Target, ribonuclease VapC from the Terrabacteria group: MEGRGLKPYYLDTSLMLRLLTGDPPELAAQALEVFRGAEEGRYTLAVHPLAVAEAFYTLVSFYGVGRAKAAGALLDLLDREGVLLEDEEDLRPALEEAGKGGLSLVDAFLAQRARRQGAGLATLDRKLGRRAGVELLP

Starting nanobody, numbered sequentially along the chain: DVQLQASGGGSVQAGGSLRLSCVASQNLSELTRLGWYRQVPGSQRERVALILLLIIDYAGSVEGRFTISRDNAKNSIYLQMNNLKPEDSAVYYCRAVGSGDYWGQGTQVTVSS

Predicted complex (target, then binder):
């Protein structure tokens, strides 16, 4: 093929966390350079929803960051040039929903995926059932 | 509803400085995704400077020349722009997210050679 496609590298959770927390400063600086390399077109950074979910949970549960701030920071990071988010059509709305505090990120993702694909949900969680807007398995 | 009022734009010679201000109608502590963007006619709005959690994220083209800051007591965010270049000419918008996604009305910055 044209061999001109940028090489993708999957971004792990720790790179996102080092940058967003700034701790320790030298690893945060290295993380920033990784993101800048992608922005400058030297490669792409592929982001899997599992890494985003781990980062969100860690920011909220371990670092005590408010859900809205954690979701907002992740969305800003994922908006950078050269960052390619897998399942963006479901994950981005799910992250916004999780930031509002109504559902966990996983539940928001399931609800969004089901709505977009015309699927139903099998769940015992009344909160998810109320908010999903899809057919629930009887 | 959050109102964002941007100000401080104007005309300046290359190498000059300007300071933009954006006043929010509610506490900044209740808002997220705070920052500045800019837009040249015919182009997409581009990131200039964002306040992430514990760090500030600058576009590479402005790093070292621009400084974003905030004053929670005044519900304001600022953009100090030093060593301005003609390519910095644009309408500058502040942004915040609360119950919705809110944008200031924009303030024009024009830098002449």
């Amino acid at each position: 093929m044209e061999g001109r496609g940028l090489k993708p590298y999957y971004l792990d959770t720790s790179l996102m966390l080092r940058l967003l927390t700034g701790d320790p400063p030298e690893l945060a600086a290295q993380a920033l350079e990784v993101f800048r390399g992608a922005e400058e077109g030297r490669y792409t950074l592929a982001v899997h929803p599992l890494a985003v979910a781990e980062a969100f949970y860690t920011l909220v549960s371990f670092y005590g960051v408010g859900r809205a701030k954690a979701a907002g920071a992740l969305l800003d990071l994922l908006d950078r040039e050269g960052v390619l988010l897998e399942d963006e059509e479901d994950l981005r709305p799910a992250l916004e929903e999780a930031g509002k505090g109504g559902l966990s990120l996983v539940d928001a993702f399931l609800a969004q995926r089901a709505r977009r694909q015309g699927a139903g949900l099998a769940t015992l969680d009344r909160k998810l059932g109320r908010r999903a807007g899809v057919e629930l398995l009887p | 509803d959050v109102q964002l009022q941007a100000s401080g734009g104007g005309s300046v010679q290359a190498g000059g400085s300007l300071r933009l201000s954006c006043v929010a109608s509610q506490n900044l502590s209740e808002l997220t995704r705070l920052g500045w963007y800019r837009q040249v006619p015919g182009s997409q709005r581009e990131r200039v400077a964002l306040i992430l959690l514990l760090i500030i994220d600058y576009a590479g083209s402005v790093e070292g020349r621009f400084t974003i800051s905030r004053d929670n007591a005044k519900n304001s965010i600022y953009l100090q722009m030093n060593n301005l270049k003609p390519e910095d000419s644009a309408v500058y918008y502040c942004r915040a997210v609360g119950s919705g996604d809110y944008w200031g009305q924009g303030t024009q910055v024009t830098v002449s050679s």

All structures and outcomes here were computed, and none was measured in an experiment.

## Design 1: L54G

For this binder, L54G was predicted to hinder binding severely. In the starting nanobody, L54 in CDR2 had rested against target T21 and shared a backbone hydrogen bond with target L20. With glycine, no reliable binding geometry emerged, perhaps because the loop, with its original neighboring residues, could not tolerate the added flexibility. The starting sequence remained the template for further substitutions.

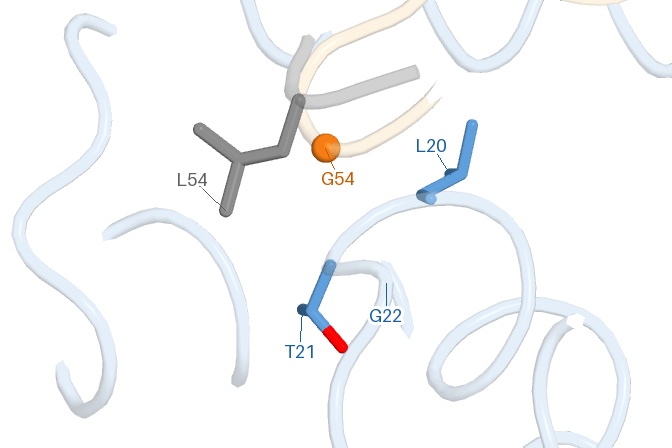
L54G near target L20, T21 and G22, with the old side chain gray, the new residue orange and target residues blue. The close-ups each come from a single predicted structure, whose polar contacts are dashed; the text follows the consensus of the predictions, so the two can differ.

## Design 2: R33P and L53P

R33P with L53P probably left the binder holding the target far less tightly, as modelled. Binder R33 in CDR1 had formed salt bridges with target D76 and D79, while L53 in CDR2 had nestled among target L20, L59, V65, K69 and A73. The prolines removed a charge and restricted both backbones, and either could explain why the variant could not be placed reliably. Neither was kept.

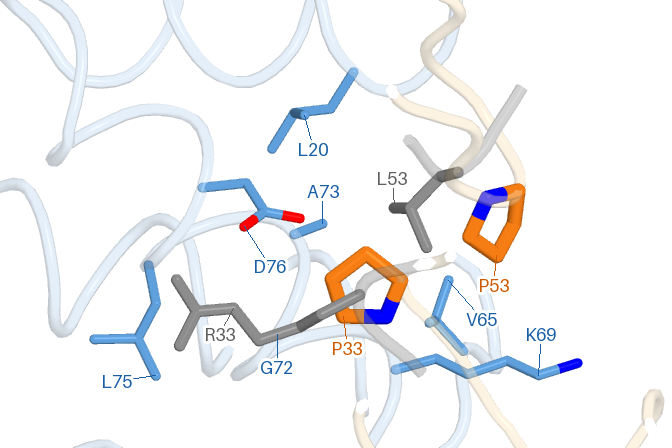
R33P and L53P with target L20, V65, K69 and D76.

## Design 3: L53R and I55V

Between the template and the L53R/I55V variant, the better predicted binder was the template, by far. The nanobody docked differently: R53 lay against target T21 and G22, and V55 met target V65, whereas I55 had touched target L19. Arginine may have been ill suited to the largely nonpolar site of L53, although its effect was not isolated.

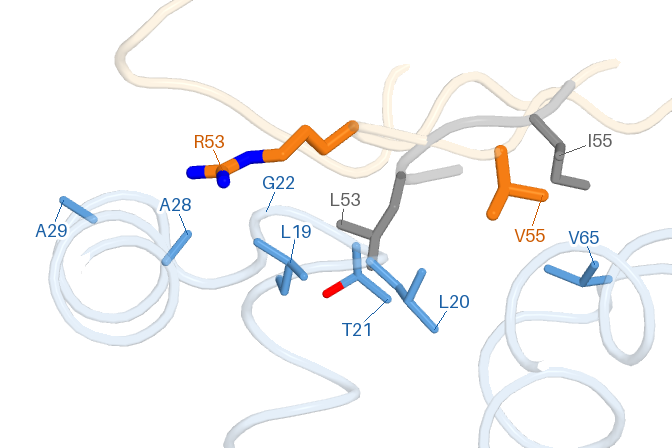
L53R and I55V with target L19, T21, G22 and V65.

## Design 4: L53I

In the modelled complex, the L53I variant bound far less favorably than the template. Isoleucine retained contact with target L59, V65 and A73 but lost L20 and K69. Since the two side chains differ only in where they branch, shape appeared to matter here as well as hydrophobicity. Leucine stayed.

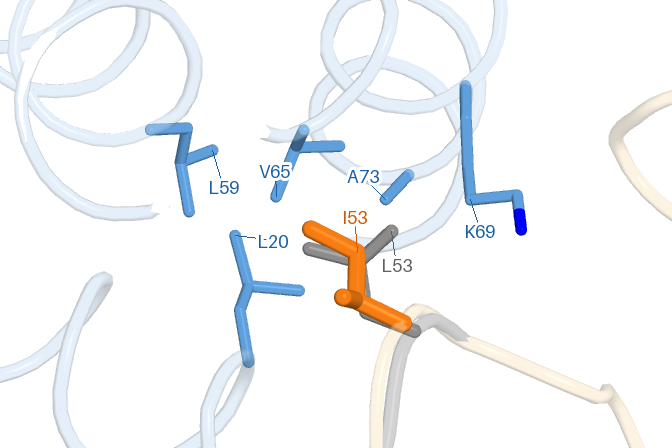
L53I among target L20, L59, V65, K69 and A73.

## Design 5: R33T and L50M

Introducing R33T and L50M was expected to lower binding. Binder R33 and the CDR2 residue L50 had both lain against target D76. In the variant's new orientation, T33 only grazed target Y63, and M50 met target V65. Losing the arginine's salt bridges plausibly released the binder from the acidic patch, though methionine may have contributed. The pair was dropped.

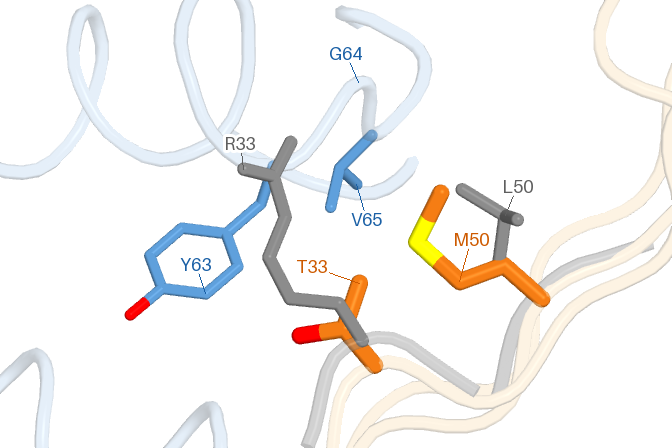
R33T and L50M with target Y63, G64 and V65.

## Design 6: L53W and I55W

Our model estimated that L53W with I55W greatly diminished binding. The original aliphatic side chains had fitted against target L19, L20, L59 and V65, and the tryptophan variant yielded no dependable complex. The large rings may have been too bulky for this surface. The template was unchanged.

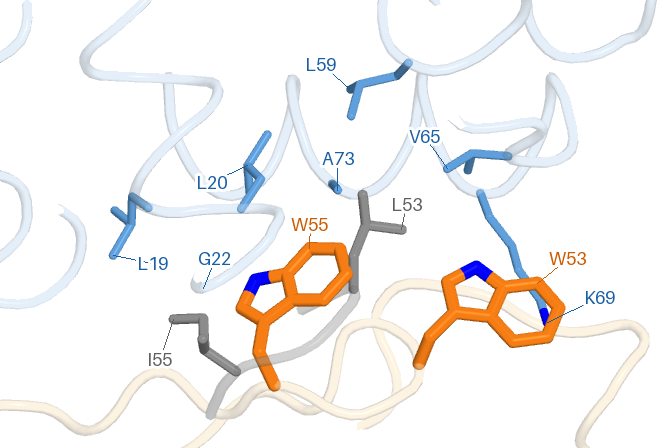
L53W and I55W with target L19, L20, L59 and V65.

## Design 7: L50F and L53V

For this nanobody, L50F with L53V was predicted to hinder binding sharply. An aromatic ring replaced the leucine beside target D76, and a shorter side chain replaced the one reaching target L20, L59 and V65. The binder's placement became too uncertain for contacts to show which change mattered. Neither was carried forward.

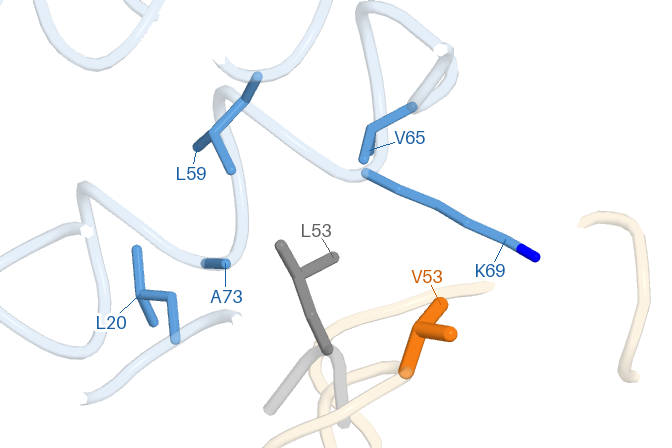
L53V with target L20, L59, V65, K69 and A73.

## Design 8: R33N and L53R

By the prediction, R33N with L53R probably loosened the binder's hold. The nanobody adopted another orientation, with N33 hydrogen-bonded to target D23 and R53 against target T21, G22 and A28. These contacts apparently did not make up for the salt bridges of R33 and the nonpolar fit of L53. The template stood.

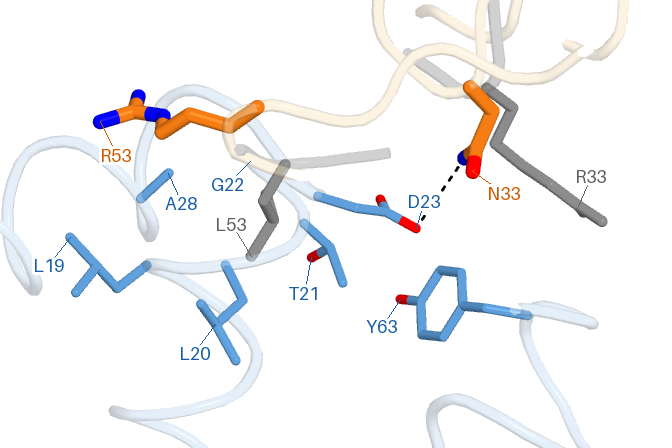
R33N and L53R with target T21, G22, D23 and A28.

## Design 9: D57M

Of the template and the D57M variant, the template was computed to be much the better binder. D57 in CDR2 had formed a salt bridge with target R80. Uncharged methionine instead lay against target V65 in a rearranged complex, which suggested that the charge pair had helped to orient the nanobody. Aspartate was retained.

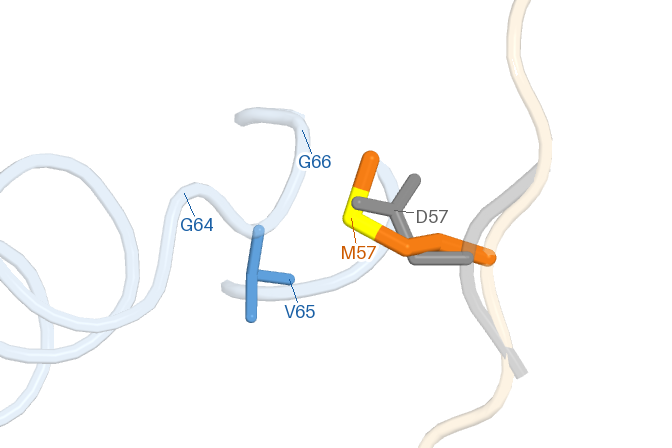
D57M with target G64, V65 and G66.

## Design 10: S29R and L53V

In models of the complex, the S29R/L53V variant bound much less favorably than the template. S29 in CDR1 had only brushed target K69, which binder L53 also contacted. Arginine might have been repelled by that lysine, and valine might have underfilled the leucine's site, but there was no trustworthy structure to distinguish these explanations. The pair was set aside.

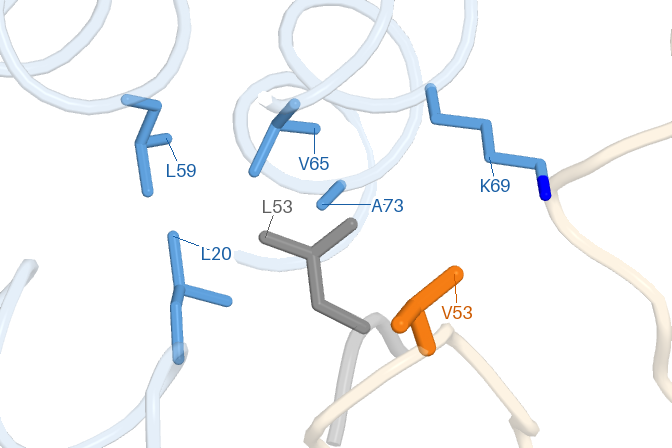
L53V beside target L20, L59, V65, K69 and A73.

## Design 11: S29D and R33S

Introducing S29D and R33S was expected to lower binding steeply. No convincing docking arrangement remained. Serine lacked the length and charge that let binder R33 pair with target D76 and D79, and any attraction between the new D29 and target K69 seemed insufficient to compensate. Neither substitution was adopted.

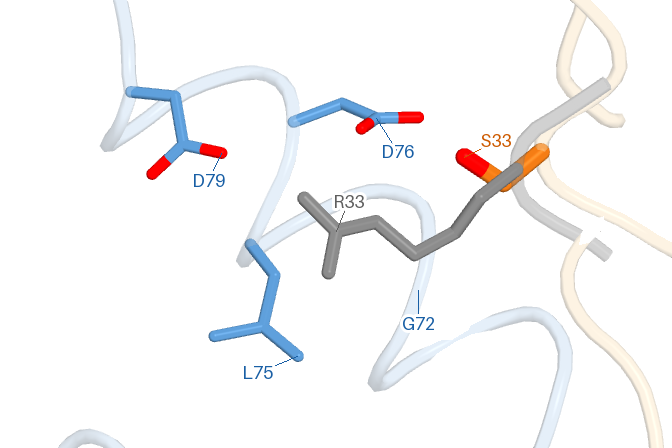
R33S with target G72, L75, D76 and D79.

## Design 12: L53M and L54T

Our model estimated that L53M with L54T diminished binding. In a different binding arrangement, M53 lay against target L19, T21, G22 and A28, while T54 kept the backbone hydrogen bond to target L20 and also bonded to that backbone through its side chain. The polar gain may not have repaid the departure of binder position 53 from target L59 and V65. The template was kept.

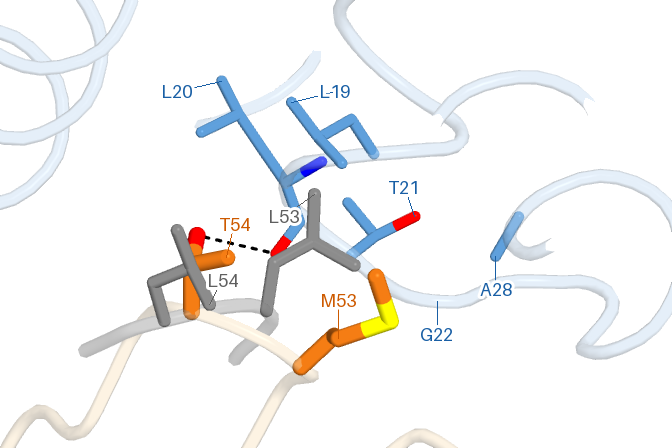
L53M and L54T with target L19, L20, T21, G22 and A28.

## Design 13: Y58H

In this binder, Y58H was predicted to hinder binding. Y58 in CDR2 had made only glancing contact with target R36, and histidine made no lasting contact. The nanobody shifted, however, and its L52 and L53 lost their packing against target L20. The tyrosine may therefore have supported the loop's position indirectly, and it stayed in the template.

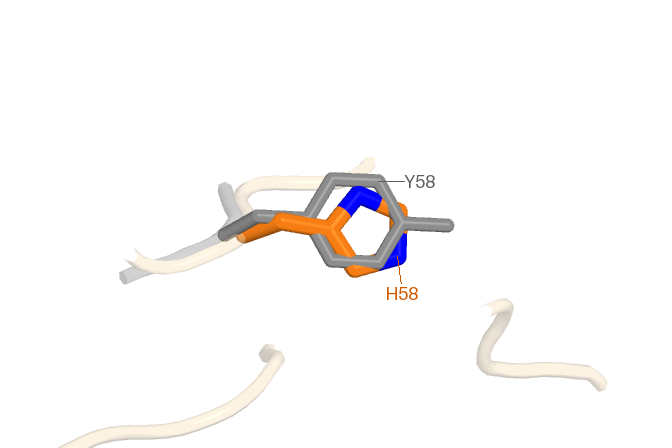
Y58H, with no target residue close enough to be drawn.

## Design 14: L52N

L52N probably left the nanobody binding far less tightly, according to the model. L52 in CDR2 had leaned on target L20 and A73, and the variant found no well-defined position. A polar amide was presumably a poor partner for those nonpolar side chains. Leucine was retained.

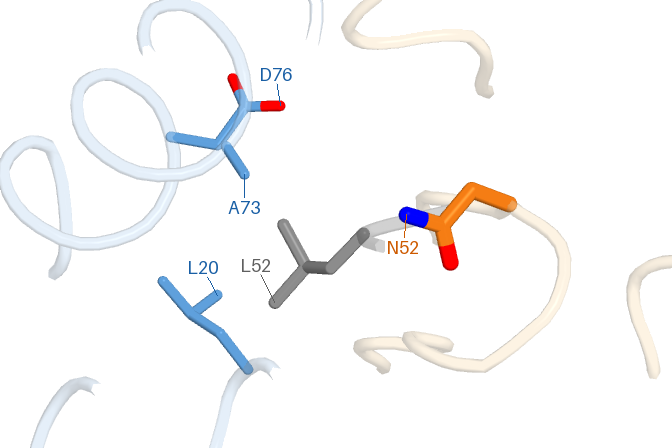
L52N with target L20, A73 and D76.

## Design 15: L53V and I55S

Between the template and the L53V/I55S variant, the better predicted binder was the variant. V53 still touched target L59 and V65 and gained a backbone hydrogen bond with target L20. Where I55 had simply rested against target L19, S55 hydrogen-bonded to the backbone of target L19 and L20, and binder L52 picked up contact with L19.

The smaller side chains may have let CDR2 settle against the target backbone. L53V had fared poorly alongside L50F or S29R, so its effect could have depended on its partner, and neither substitution here was tested alone. Both entered the new template.

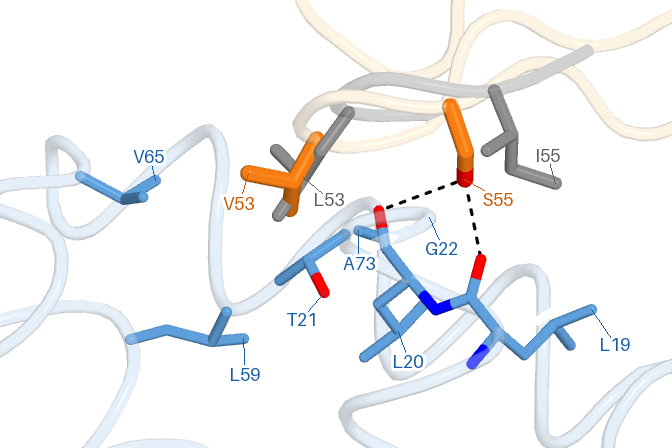
L53V and I55S with target L19, L20, L59 and V65.

## Design 16: L54G

In the computed complex, the L54G variant bound more favorably than the new template. Glycine gave up the leucine's contact with target T21 but preserved the backbone hydrogen bond to target L20, and binder V53 now reached T21.

The same substitution had been strongly unfavorable in design 1. Plausibly, the hydrogen bonds from V53 and S55 now secured the loop, so that glycine's flexibility allowed a closer fit. L54G was kept.

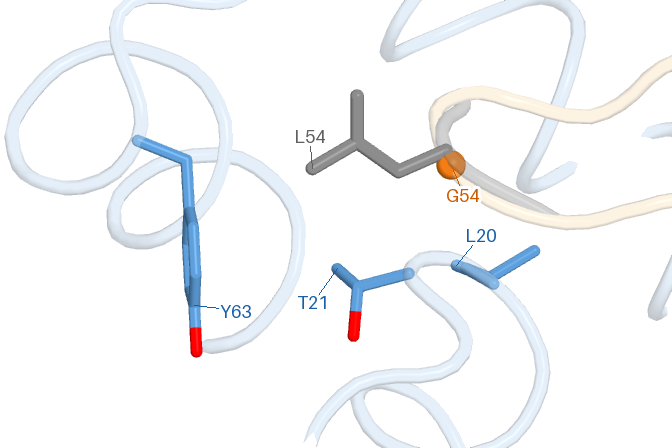
L54G with target L20, T21 and Y63.

## What the predictions favored

The best design combined L53V, L54G and I55S, and was predicted to bind far better than the starting nanobody.

Its sequence: DVQLQASGGGSVQAGGSLRLSCVASQNLSELTRLGWYRQVPGSQRERVALILVGSIDYAGSVEGRFTISRDNAKNSIYLQMNNLKPEDSAVYYCRAVGSGDYWGQGTQVTVSS

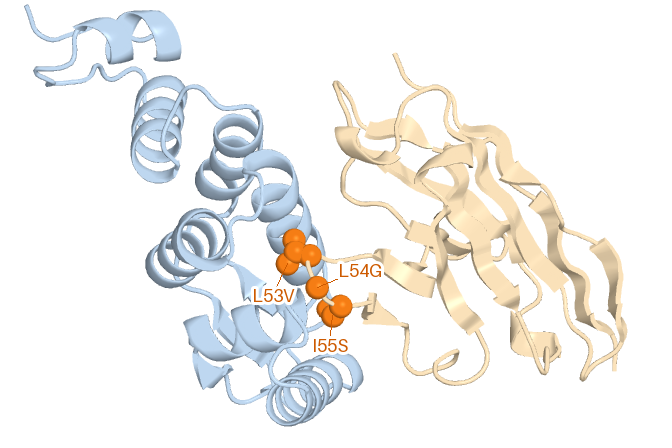
The whole final complex, with the target pale blue, the binder pale orange and the L53V, L54G and I55S sites as orange spheres.

The predictions favored a compact CDR2 that hydrogen-bonded to the backbone of target L19 and L20 while covering the nonpolar surface nearby. On the binder, this meant hydrophobic leucine at 52, a small aliphatic valine at 53, glycine at 54 and a small hydroxyl-bearing serine at 55. Positions 53 to 55 were best treated as a unit, since glycine helped only once both neighbors had changed.

Around that loop, the models favored complementary charges: binder R33 against target D76 and D79, and binder D57 against target R80. Binder Y58, which ended with a backbone hydrogen bond to target R36, was preferred to histidine. The nanobody's framework residues R47 and E63 paired with target E39 and R36, respectively, and its T32 lay against target A68 and K69, but these were never varied. Binder L50, beside target D76, was changed only in combination.

The predictions argued against removing the charge at binder position 57, putting a polar amide at 52, or swapping isoleucine into 53 of the original loop. They also disfavored every design that replaced R33 or placed proline, arginine, tryptophan or methionine at 53, although each of those carried another substitution that may have shared the blame.